# Side-chain recognition between a nanobody and acylphosphatase

The target was acylphosphatase from Bacillaceae: MVRLHITVSGNVQGVGYRYFAQMKASQFGITGWVRNLSEGGVEIVAVGDRENLEQFMDSLREGNPFSKVTDISFVELEDTEPFHSFKIKY

The starting nanobody, numbered sequentially rather than by an antibody scheme, was: EVQLVESGGGLVQPGGSLTLSCAASGFTFSTYKMAWYRQAPGKKRELVAYIDSRGITIYMKSVKGRFTISRDNAKNSVYLQMNSLRAEDTAVYYCAASLWGRSERYWGQGTLVTVSS

Structure prediction before any mutation:
């Protein structure tokens, strides 16, 4: 189990990106949350197996049809306690 | 027989640069995702950067803007250009190869990078 803090930059607010992230998290068995940042972009905390997290990040980098992802970065965190689900936070 | 051989590690002063190389054989290199991991003494191994078969890259935040991963499919090689090195970058760096959707991952033996004045 791995926990990542992921920052997504680009045209990713108001284009269904958070729902896209939630759908991909369900697909790859990822728990955590996603929210819009006030300065633009999207912040994600994701917990899952390393291989599944990499597939999740690949999907996040590609984005949904209405988004334009310009950058992704991540920080691996020490706490690996999973969440109950993957939620959109406001 | 899959082989990943890292090279280019060494001792460098803070602010310095190094280029790591990883030569791959025994698989269809162009279809694999390639990655660099690192492990500092007493720490768990962590993902530094990866590059997929299309050349799309993802970086850990602390190295973004300082490190660049690249690949040369003609030479079956992946590279990590490390600039503005810091003491906390001191680690053994490992090349890794994987195919999307498969659990199997191949590892090199590692190359030591020491950042010290």
């Amino acid at each position: 189990m791995v926990r990542l803090h992921i920052t997504v930059s680009g045209n990713v607010q108001g284009v269904g990106y958070r729902y896209f992230a939630q759908m991909k998290a369900s697909q790859f068995g990822i728990t955590g949350w996603v929210r819009n940042l006030s300065e633009g972009g999207v912040e994600i905390v994701a917990v899952g197996d390393r291989e599944n997290l990499e597939q999740f990040m690949d999907s996040l980098r590609e984005g949904n049809p209405f988004s334009k992802v310009t950058d992704i970065s991540f920080v691996e965190l020490e706490d690996t306690e999973p969440f109950h689900s993957f939620k959109i936070k406001y | 027989e899959v082989q990943l051989v890292e090279s280019g590690g060494g001792l460098v002063q803070p602010g310095g640069s190094l280029t790591l190389s990883c030569a791959a054989s025994g698989f269809t290199f162009s279809t694999y995702k390639m990655a660099w991991y690192r492990q500092a003494p007493g720490k768990k191994r962590e993902l530094v950067a990866y590059i997929d078969s299309r050349g799309i890259t993802i970086y850990m935040k602390s190295v973004k803007g300082r490190f660049t991963i690249s690949r040369d499919n003609a030479k079956n090689s992946v590279y990590l250009q490390m600039n503005s090195l810091r003491a906390e970058d001191t680690a053994v760096y490992y090349c890794a190869a994987s195919l999307w959707g498969r659990s199997e991952r191949y590892w090199g033996q590692g190359t030591l990078v020491t950042v010290s004045s």

Every structure and every verdict on binding came from computation, not measurement.

## CDR2 and the CDR3 loop

Round 1 put serine in place of Asp52 in the binder's CDR2, and predicted affinity was essentially unchanged. The aspartate had made no consistent contact, and the serine only grazed the target's Asp58. The binder's Trp100 gained packing against Asp58, to no evident benefit. The starting design remained the parent, the best design so far and the basis for the next substitution.

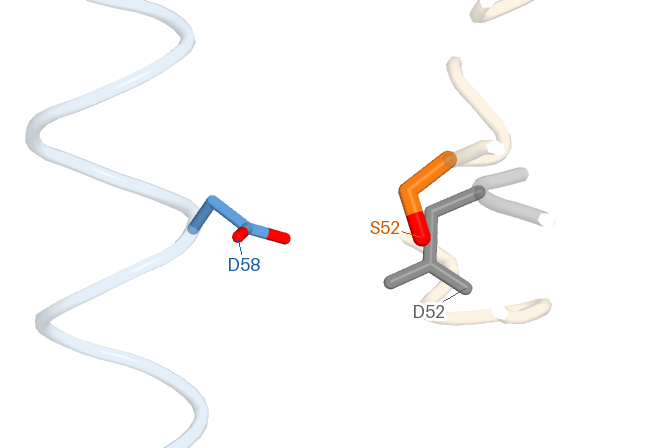
Serine (orange) in place of the binder's Asp52 (gray), with the target's Asp58 in blue. Throughout, dashed lines are the polar contacts of just the one model drawn; the text counts only contacts that most of the models share.

Round 2 combined methionine in place of Ile58 in CDR2 with serine in place of Arg102 in CDR3. The modelled interaction got weaker, and neither was kept. Ile58 had rested on a hydrophobic patch formed by the target's Met57, Ile72 and Phe74, whereas Arg102 had only brushed the target's Glu51. A flexible methionine may have suited the patch less well, but the variant could not be placed reliably, and the two effects could not be separated.

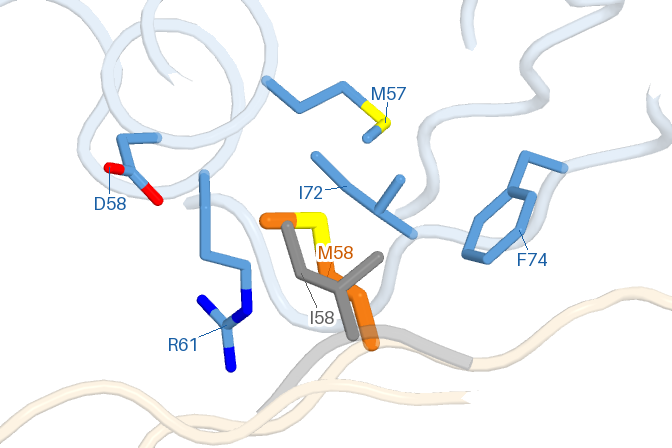
Methionine in place of Ile58, with the target's Met57, Asp58, Arg61, Ile72 and Phe74.

In round 3, tyrosine in place of Ser103 and threonine in place of Glu104, both in CDR3, left the design about as likely to bind, by the model. Ser103 had lain just within reach of the target's Glu51, while Glu104 and both new residues had no regular partner. The binder's Arg105 gained a salt bridge to Glu51 without a net advantage, and the parent stayed.

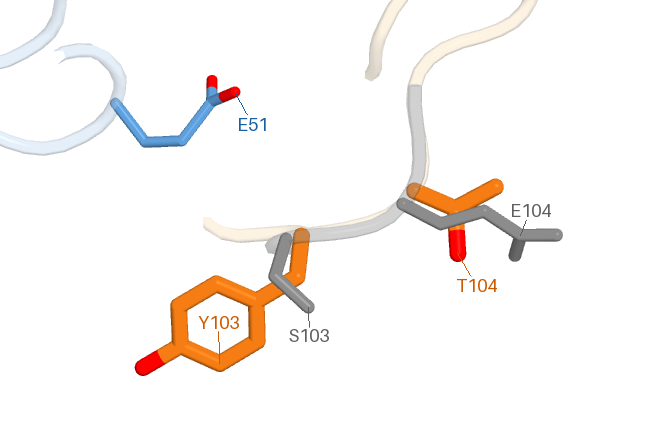
Tyrosine and threonine in place of Ser103 and Glu104, with the target's Glu51.

Round 4 put serine in place of Gly101 in CDR3. Predicted affinity was lower, so glycine stayed. It had made only marginal contact with the target's Gln55, and the variant had no dependable pose. The loop may have needed glycine's small size or backbone freedom, though the contacts did not show this.

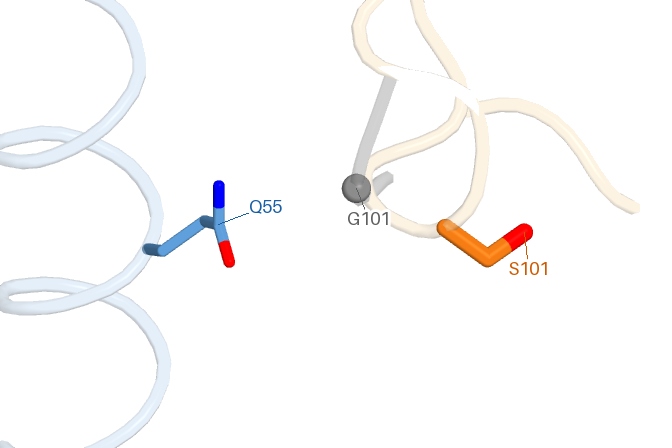
Serine in place of Gly101, with the target's Gln55.

## The acidic face of the target's helix

With asparagine in place of Arg105 in CDR3, the round 5 design was less likely to bind, by the model, and was set aside. Arg105 had formed a salt bridge with Glu54 on the target's helix. No convincing complex emerged for the variant, plausibly because asparagine had neither the charge nor the reach for that pairing.

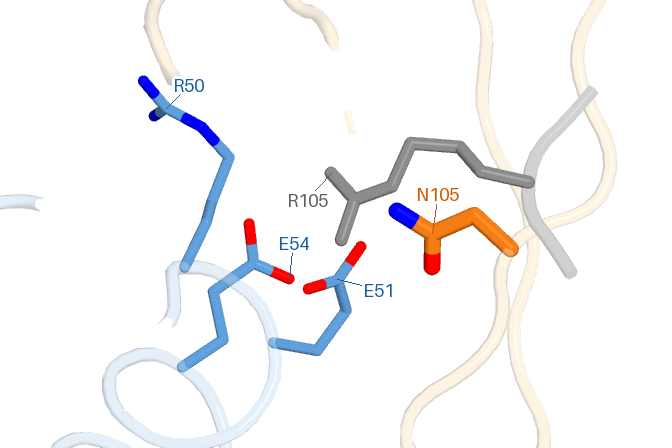
Asparagine in place of Arg105, with the target's Arg50, Glu51 and Glu54.

Round 6 put tyrosine in place of the binder's Arg54 in CDR2, and the modelled interaction got much weaker. The arginine had made a salt bridge with the target's Glu62, farther along the helix. The variant's placement was uncertain, but a neutral aromatic ring could not have supplied the same ion pair. Arg54 was retained.

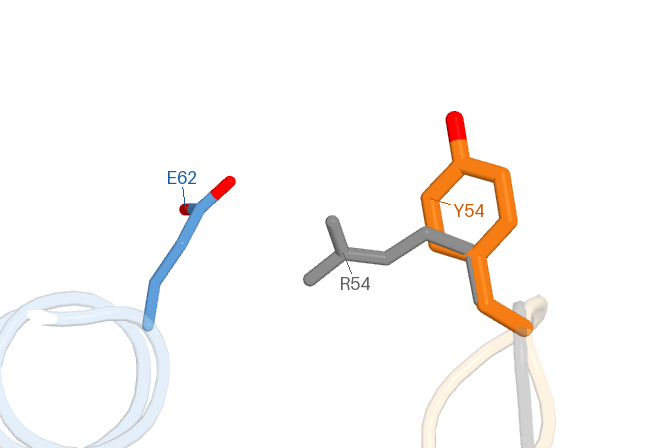
Tyrosine in place of Arg54, laid onto the parent's pose, with the target's Glu62.

Round 7 paired lysine in place of Arg54 with tyrosine in place of Ser103. Predicted affinity was lower, and the parent stood. No reliable structure showed what became of the bridge to the target's Glu62 or the faint contact with its Glu51. Because Tyr103 had been tolerated in round 3, suspicion fell on the lysine, which kept the charge but lacked arginine's broad hydrogen-bonding group. It was not tested alone, however.

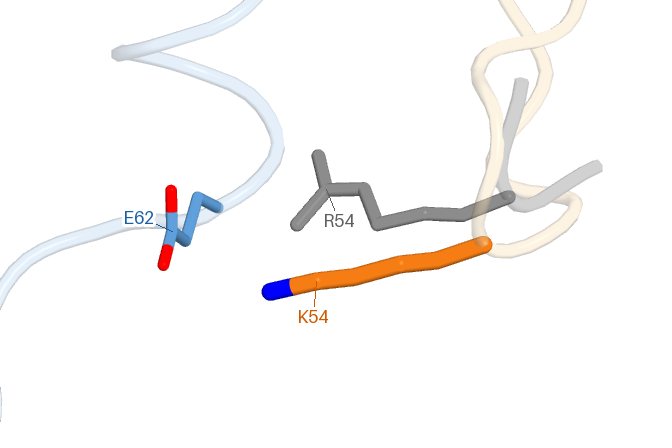
Lysine in place of Arg54, with the target's Glu62.

In round 8, lysine in place of Gly101 and tyrosine in place of Arg102 made binding less likely, by the model, and both were dropped. The original residues had only skimmed the target's Gln55 and Glu51, respectively, and the variant found no trustworthy pose. The result fitted a preference for glycine at 101, although the tyrosine could also have been responsible.

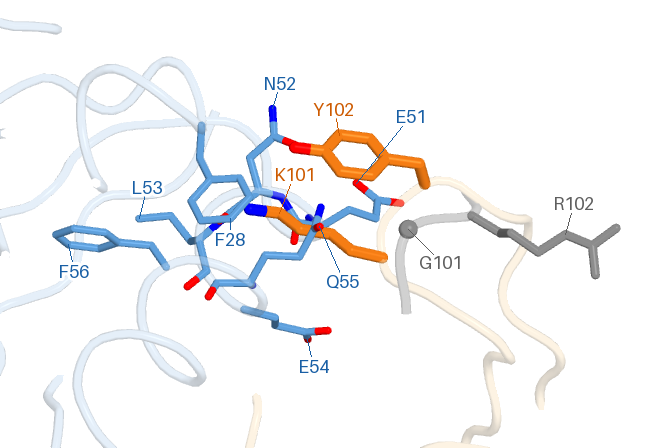
Lysine and tyrosine in place of Gly101 and Arg102, laid onto the parent's pose, with target residues including Phe28, Glu51, Glu54 and Gln55.

Round 9 put tyrosine in place of Arg105, and predicted affinity was much lower. As with asparagine, the complex could not be modelled with confidence. Since a large neutral residue had also failed to stand in for arginine, the salt bridge to the target's Glu54 seemed to matter more than bulk. The parent was unchanged.

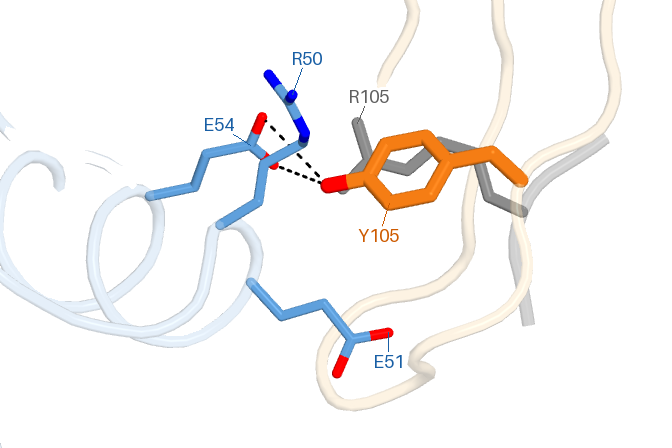
Tyrosine in place of Arg105, with the target's Arg50, Glu51 and Glu54.

## CDR3 beside the target's Glu51

Round 10 put lysine in place of Ser103, and the modelled interaction got stronger. Where serine had scarcely reached the target's Glu51, the longer lysine packed against it, and the binder's Tyr50 gained packing on the target's Met57. A positive charge probably suited this acidic surface, although no salt bridge was seen. The Lys103 variant became the parent.

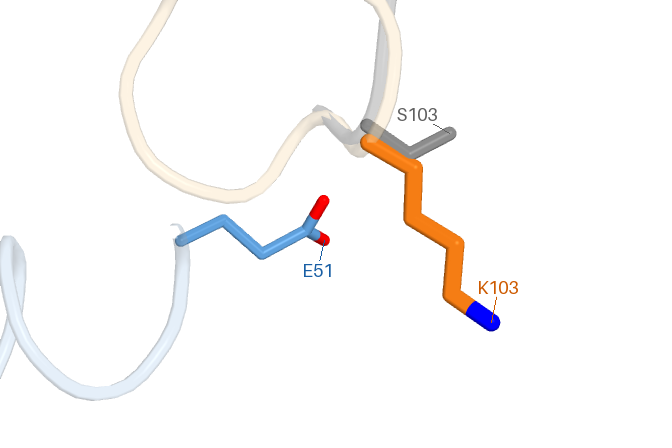
Lysine in place of Ser103, with the target's Glu51.

In round 11, serine in place of Arg102, this time alone, gave higher predicted affinity. Both side chains made only glancing contact with the target's Glu51. The difference appeared nearby, where a close approach between the binder's Arg105 and the target's Arg50 disappeared. Relief of that repulsion between positive charges may explain the gain. Ser102 joined Lys103 in the new parent, and in hindsight methionine looked the likelier liability in round 2, albeit in a different background.

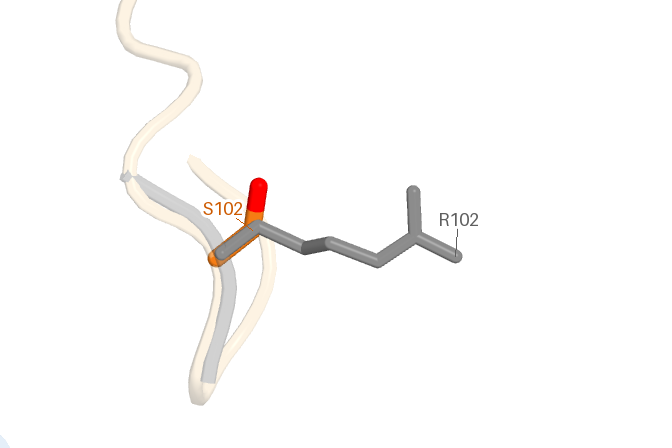
Serine in place of Arg102, with no target residue near enough to be drawn.

## The hydrophobic patch

Round 12 put leucine in place of Ile58. By the model, the design was much less likely to bind, and isoleucine stayed. Leucine still lay against the target's Met57, Ile72 and Phe74, and reached Arg61 as well. Elsewhere, however, the binder's Tyr50 lost its packing on Met57, and Trp100 lost its packing on the target's Gln55. Moving the side chain's branch point may have altered how the surrounding surfaces met, suggesting that shape mattered here as well as hydrophobicity.

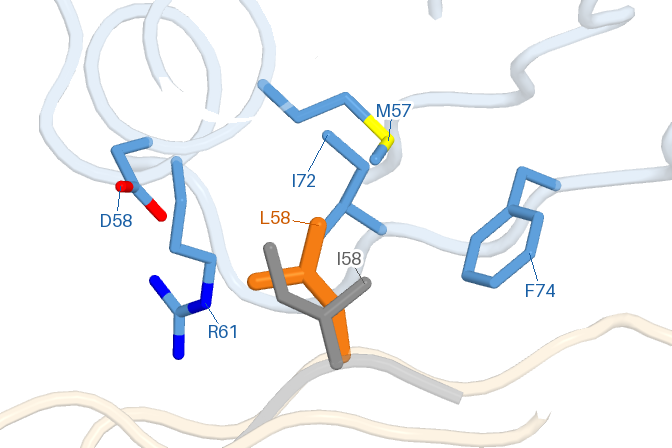
Leucine in place of Ile58, with the target's Met57, Asp58, Arg61, Ile72 and Phe74.

## The basic side chains of CDR3 and CDR1

With leucine in place of Arg105 in round 13, the modelled interaction got much weaker, and the variant was discarded. It had no well-defined pose. A hydrocarbon side chain offered nothing to the carboxylate of the target's Glu54, which presumably lost a charged partner.

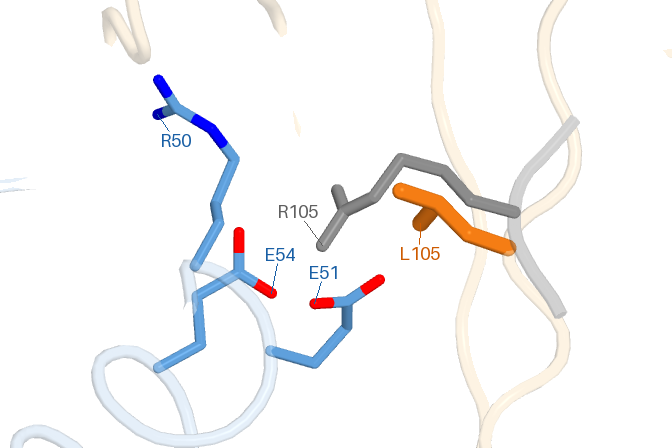
Leucine in place of Arg105, with the target's Arg50, Glu51 and Glu54.

Round 14 put lysine in place of Arg105, and predicted affinity was lower. The salt bridge to the target's Glu54 survived, and the binder's Ile58 gained contact with the target's Arg61. Yet the binder's Tyr50 lost both its hydrogen bond to the Glu54 backbone and its packing on Met57, while Trp100 came away from Gln55. Charge alone was apparently insufficient, and arginine's length and geometry may have helped to seat the binder. Arg105 was kept.

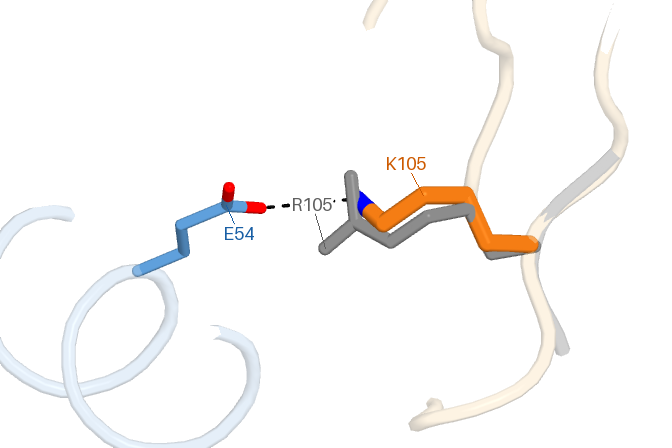
Lysine in place of Arg105, with the parent laid onto the new pose beside the target's Glu54.

In round 15, serine in place of Lys103 restored the starting residue and made the design much less likely to bind, by the model. In this parent the lysine touched the target's Glu51 only lightly, as did the serine. The packing of the binder's Tyr50 on Met57, gained in round 10, was lost again. These small changes hardly accounted for so large a drop, and longer-range attraction to the acidic helix may have contributed. Lys103 stayed.

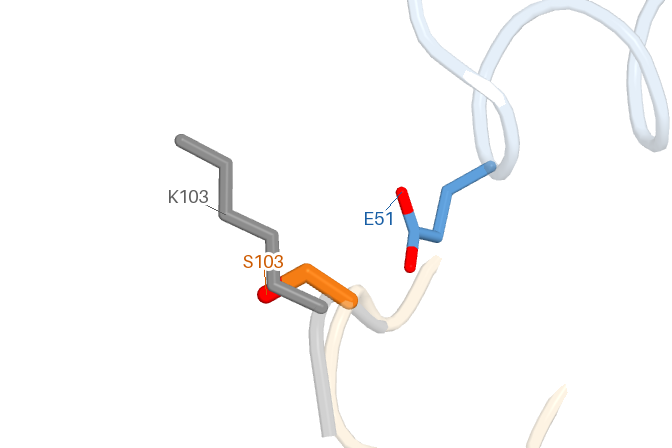
Serine in place of Lys103, with the target's Glu51.

Round 16 combined aspartate in place of Lys33 in CDR1 with lysine in place of Gly101. Predicted affinity was much lower, and neither was carried forward. Lys33 had formed salt bridges with the target's Glu54 and Asp58, so reversing its charge would be expected to turn attraction into repulsion. No credible pose was available to confirm this, and replacing the glycine near the target's Gln55 may have added to the cost.

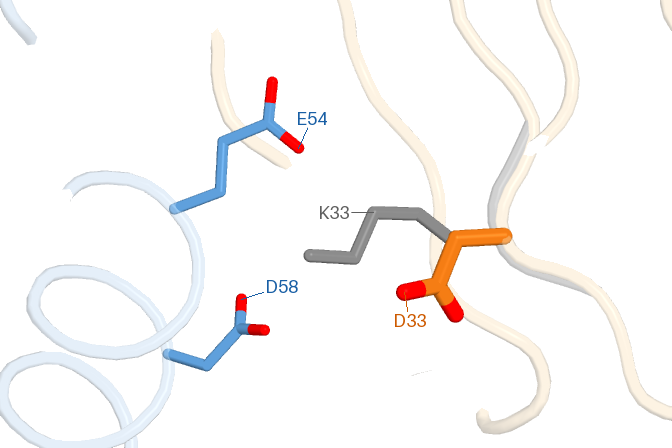
Aspartate in place of Lys33, laid onto the parent's pose, with the target's Glu54 and Asp58.

Asparagine in place of Lys103, in round 17, made the modelled interaction much weaker. Like serine, it kept a faint contact with the target's Glu51 while the binder's Tyr50 lost its packing on Met57. The similar behavior of two neutral polar residues supported the inference that lysine's charge or length mattered. The parent was retained.

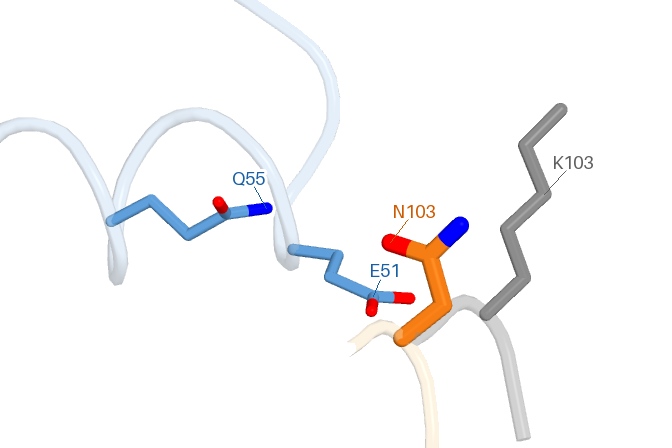
Asparagine in place of Lys103, with the target's Glu51 and Gln55.

## Around the target's Asp58 and Arg61

Round 18 put aspartate in place of Tyr50 and alanine in place of Ser53, both in CDR2. Predicted affinity was much higher, and the variant became the parent. Tyr50 had packed against the target's Met57 and Asp58, with hydrogen bonds to Asp58 and the Glu54 backbone. Asp50 instead formed a salt bridge with the target's Arg61, despite lying near the like-charged Asp58. Neither serine nor alanine at 53 made a lasting contact.

The binder also shifted on the target. Its Asp52 now packed against Arg61, and its Lys33 packed against Asp58, though Lys33 lost its bridge to Glu54 and came close to the positive Arg61. The binder's Tyr37 and Trp100 gave up their packing on the target's Arg50 and Gln55, respectively. Better engagement of Arg61 plausibly outweighed these costs, but neither substitution was tested alone, so the gain belonged to the pair.

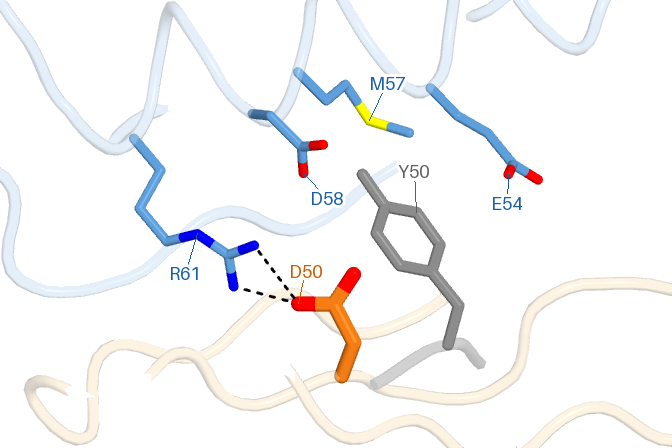
Aspartate in place of Tyr50, with the target's Glu54, Met57, Asp58 and Arg61.

In round 19, asparagine in place of Lys33 and glutamine in place of Asp52 made binding much less likely, by the model, and the parent stood. Lys33 had packed and formed a salt bridge with the target's Asp58, and Asp52 had done the same with its Arg61. The variant could not be positioned reliably, perhaps because neutral amides sustained neither ion pair. Asp52 had been dispensable in round 1, before it engaged Arg61, and its share of this loss remained unknown.

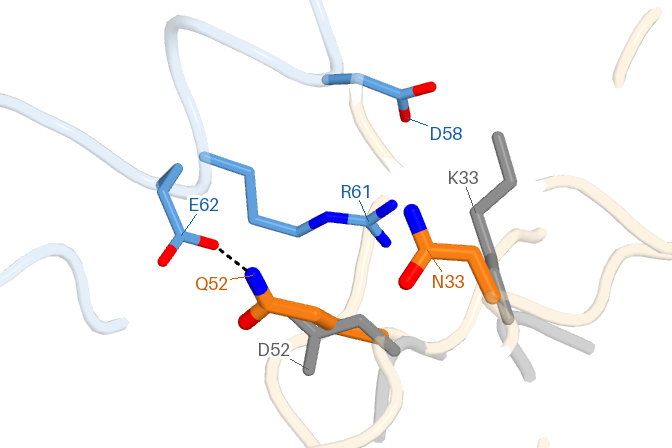
Asparagine and glutamine in place of Lys33 and Asp52, with the target's Asp58, Arg61 and Glu62.

## The interface as a whole

The best design in the series came from round 18 and carried Asp50, Ala53, Ser102 and Lys103. Its predicted affinity was much higher than that of the starting nanobody, and its interface was modelled with confidence.

Its sequence was: EVQLVESGGGLVQPGGSLTLSCAASGFTFSTYKMAWYRQAPGKKRELVADIDARGITIYMKSVKGRFTISRDNAKNSVYLQMNSLRAEDTAVYYCAASLWGSKERYWGQGTLVTVSS

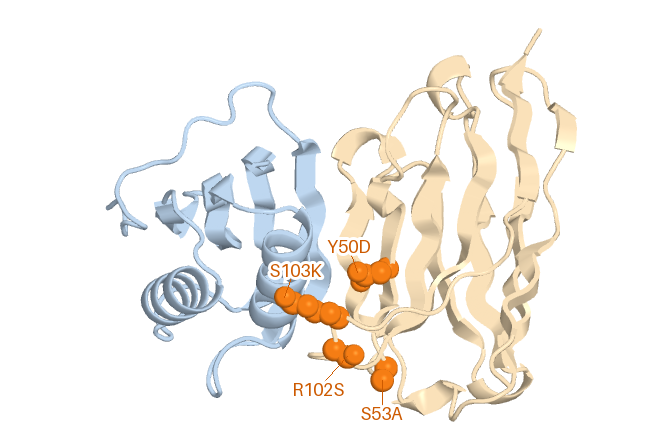
The final complex, with the target in pale blue, the binder in pale orange and the side chains that differ from the start as orange spheres.

Along the target's helix, the predictions favored a binder that matched charges locally. Arg105, Lys33 and Arg54 paired with the target's Glu54, Asp58 and Glu62, respectively, while Asp50 and Asp52 met its Arg61, with alanine alongside at binder position 53. In CDR3 the preferred residues were glycine at 101, serine over arginine at 102, and lysine at 103, which in the final pose lay against the target's Gln55.

Between helix and strand, the predictions favored isoleucine at binder position 58, seated on the target's Met57, Arg61, Ile72 and Phe74. The binder's Thr57, Tyr59 and Lys61 made backbone hydrogen bonds to the strand, its Leu47 and Met60 covered Phe74, and its Lys64 paired with Asp71, although none of these was varied.

The changes to avoid, by the model, were neutral residues at binder positions 54, 103 and 105 and, on the less direct evidence of paired substitutions, loss of the positive charge at 33. Even conservative exchanges, such as leucine in place of Ile58 or lysine in place of Arg105, lowered predicted affinity, keeping their own contacts while packing was lost elsewhere.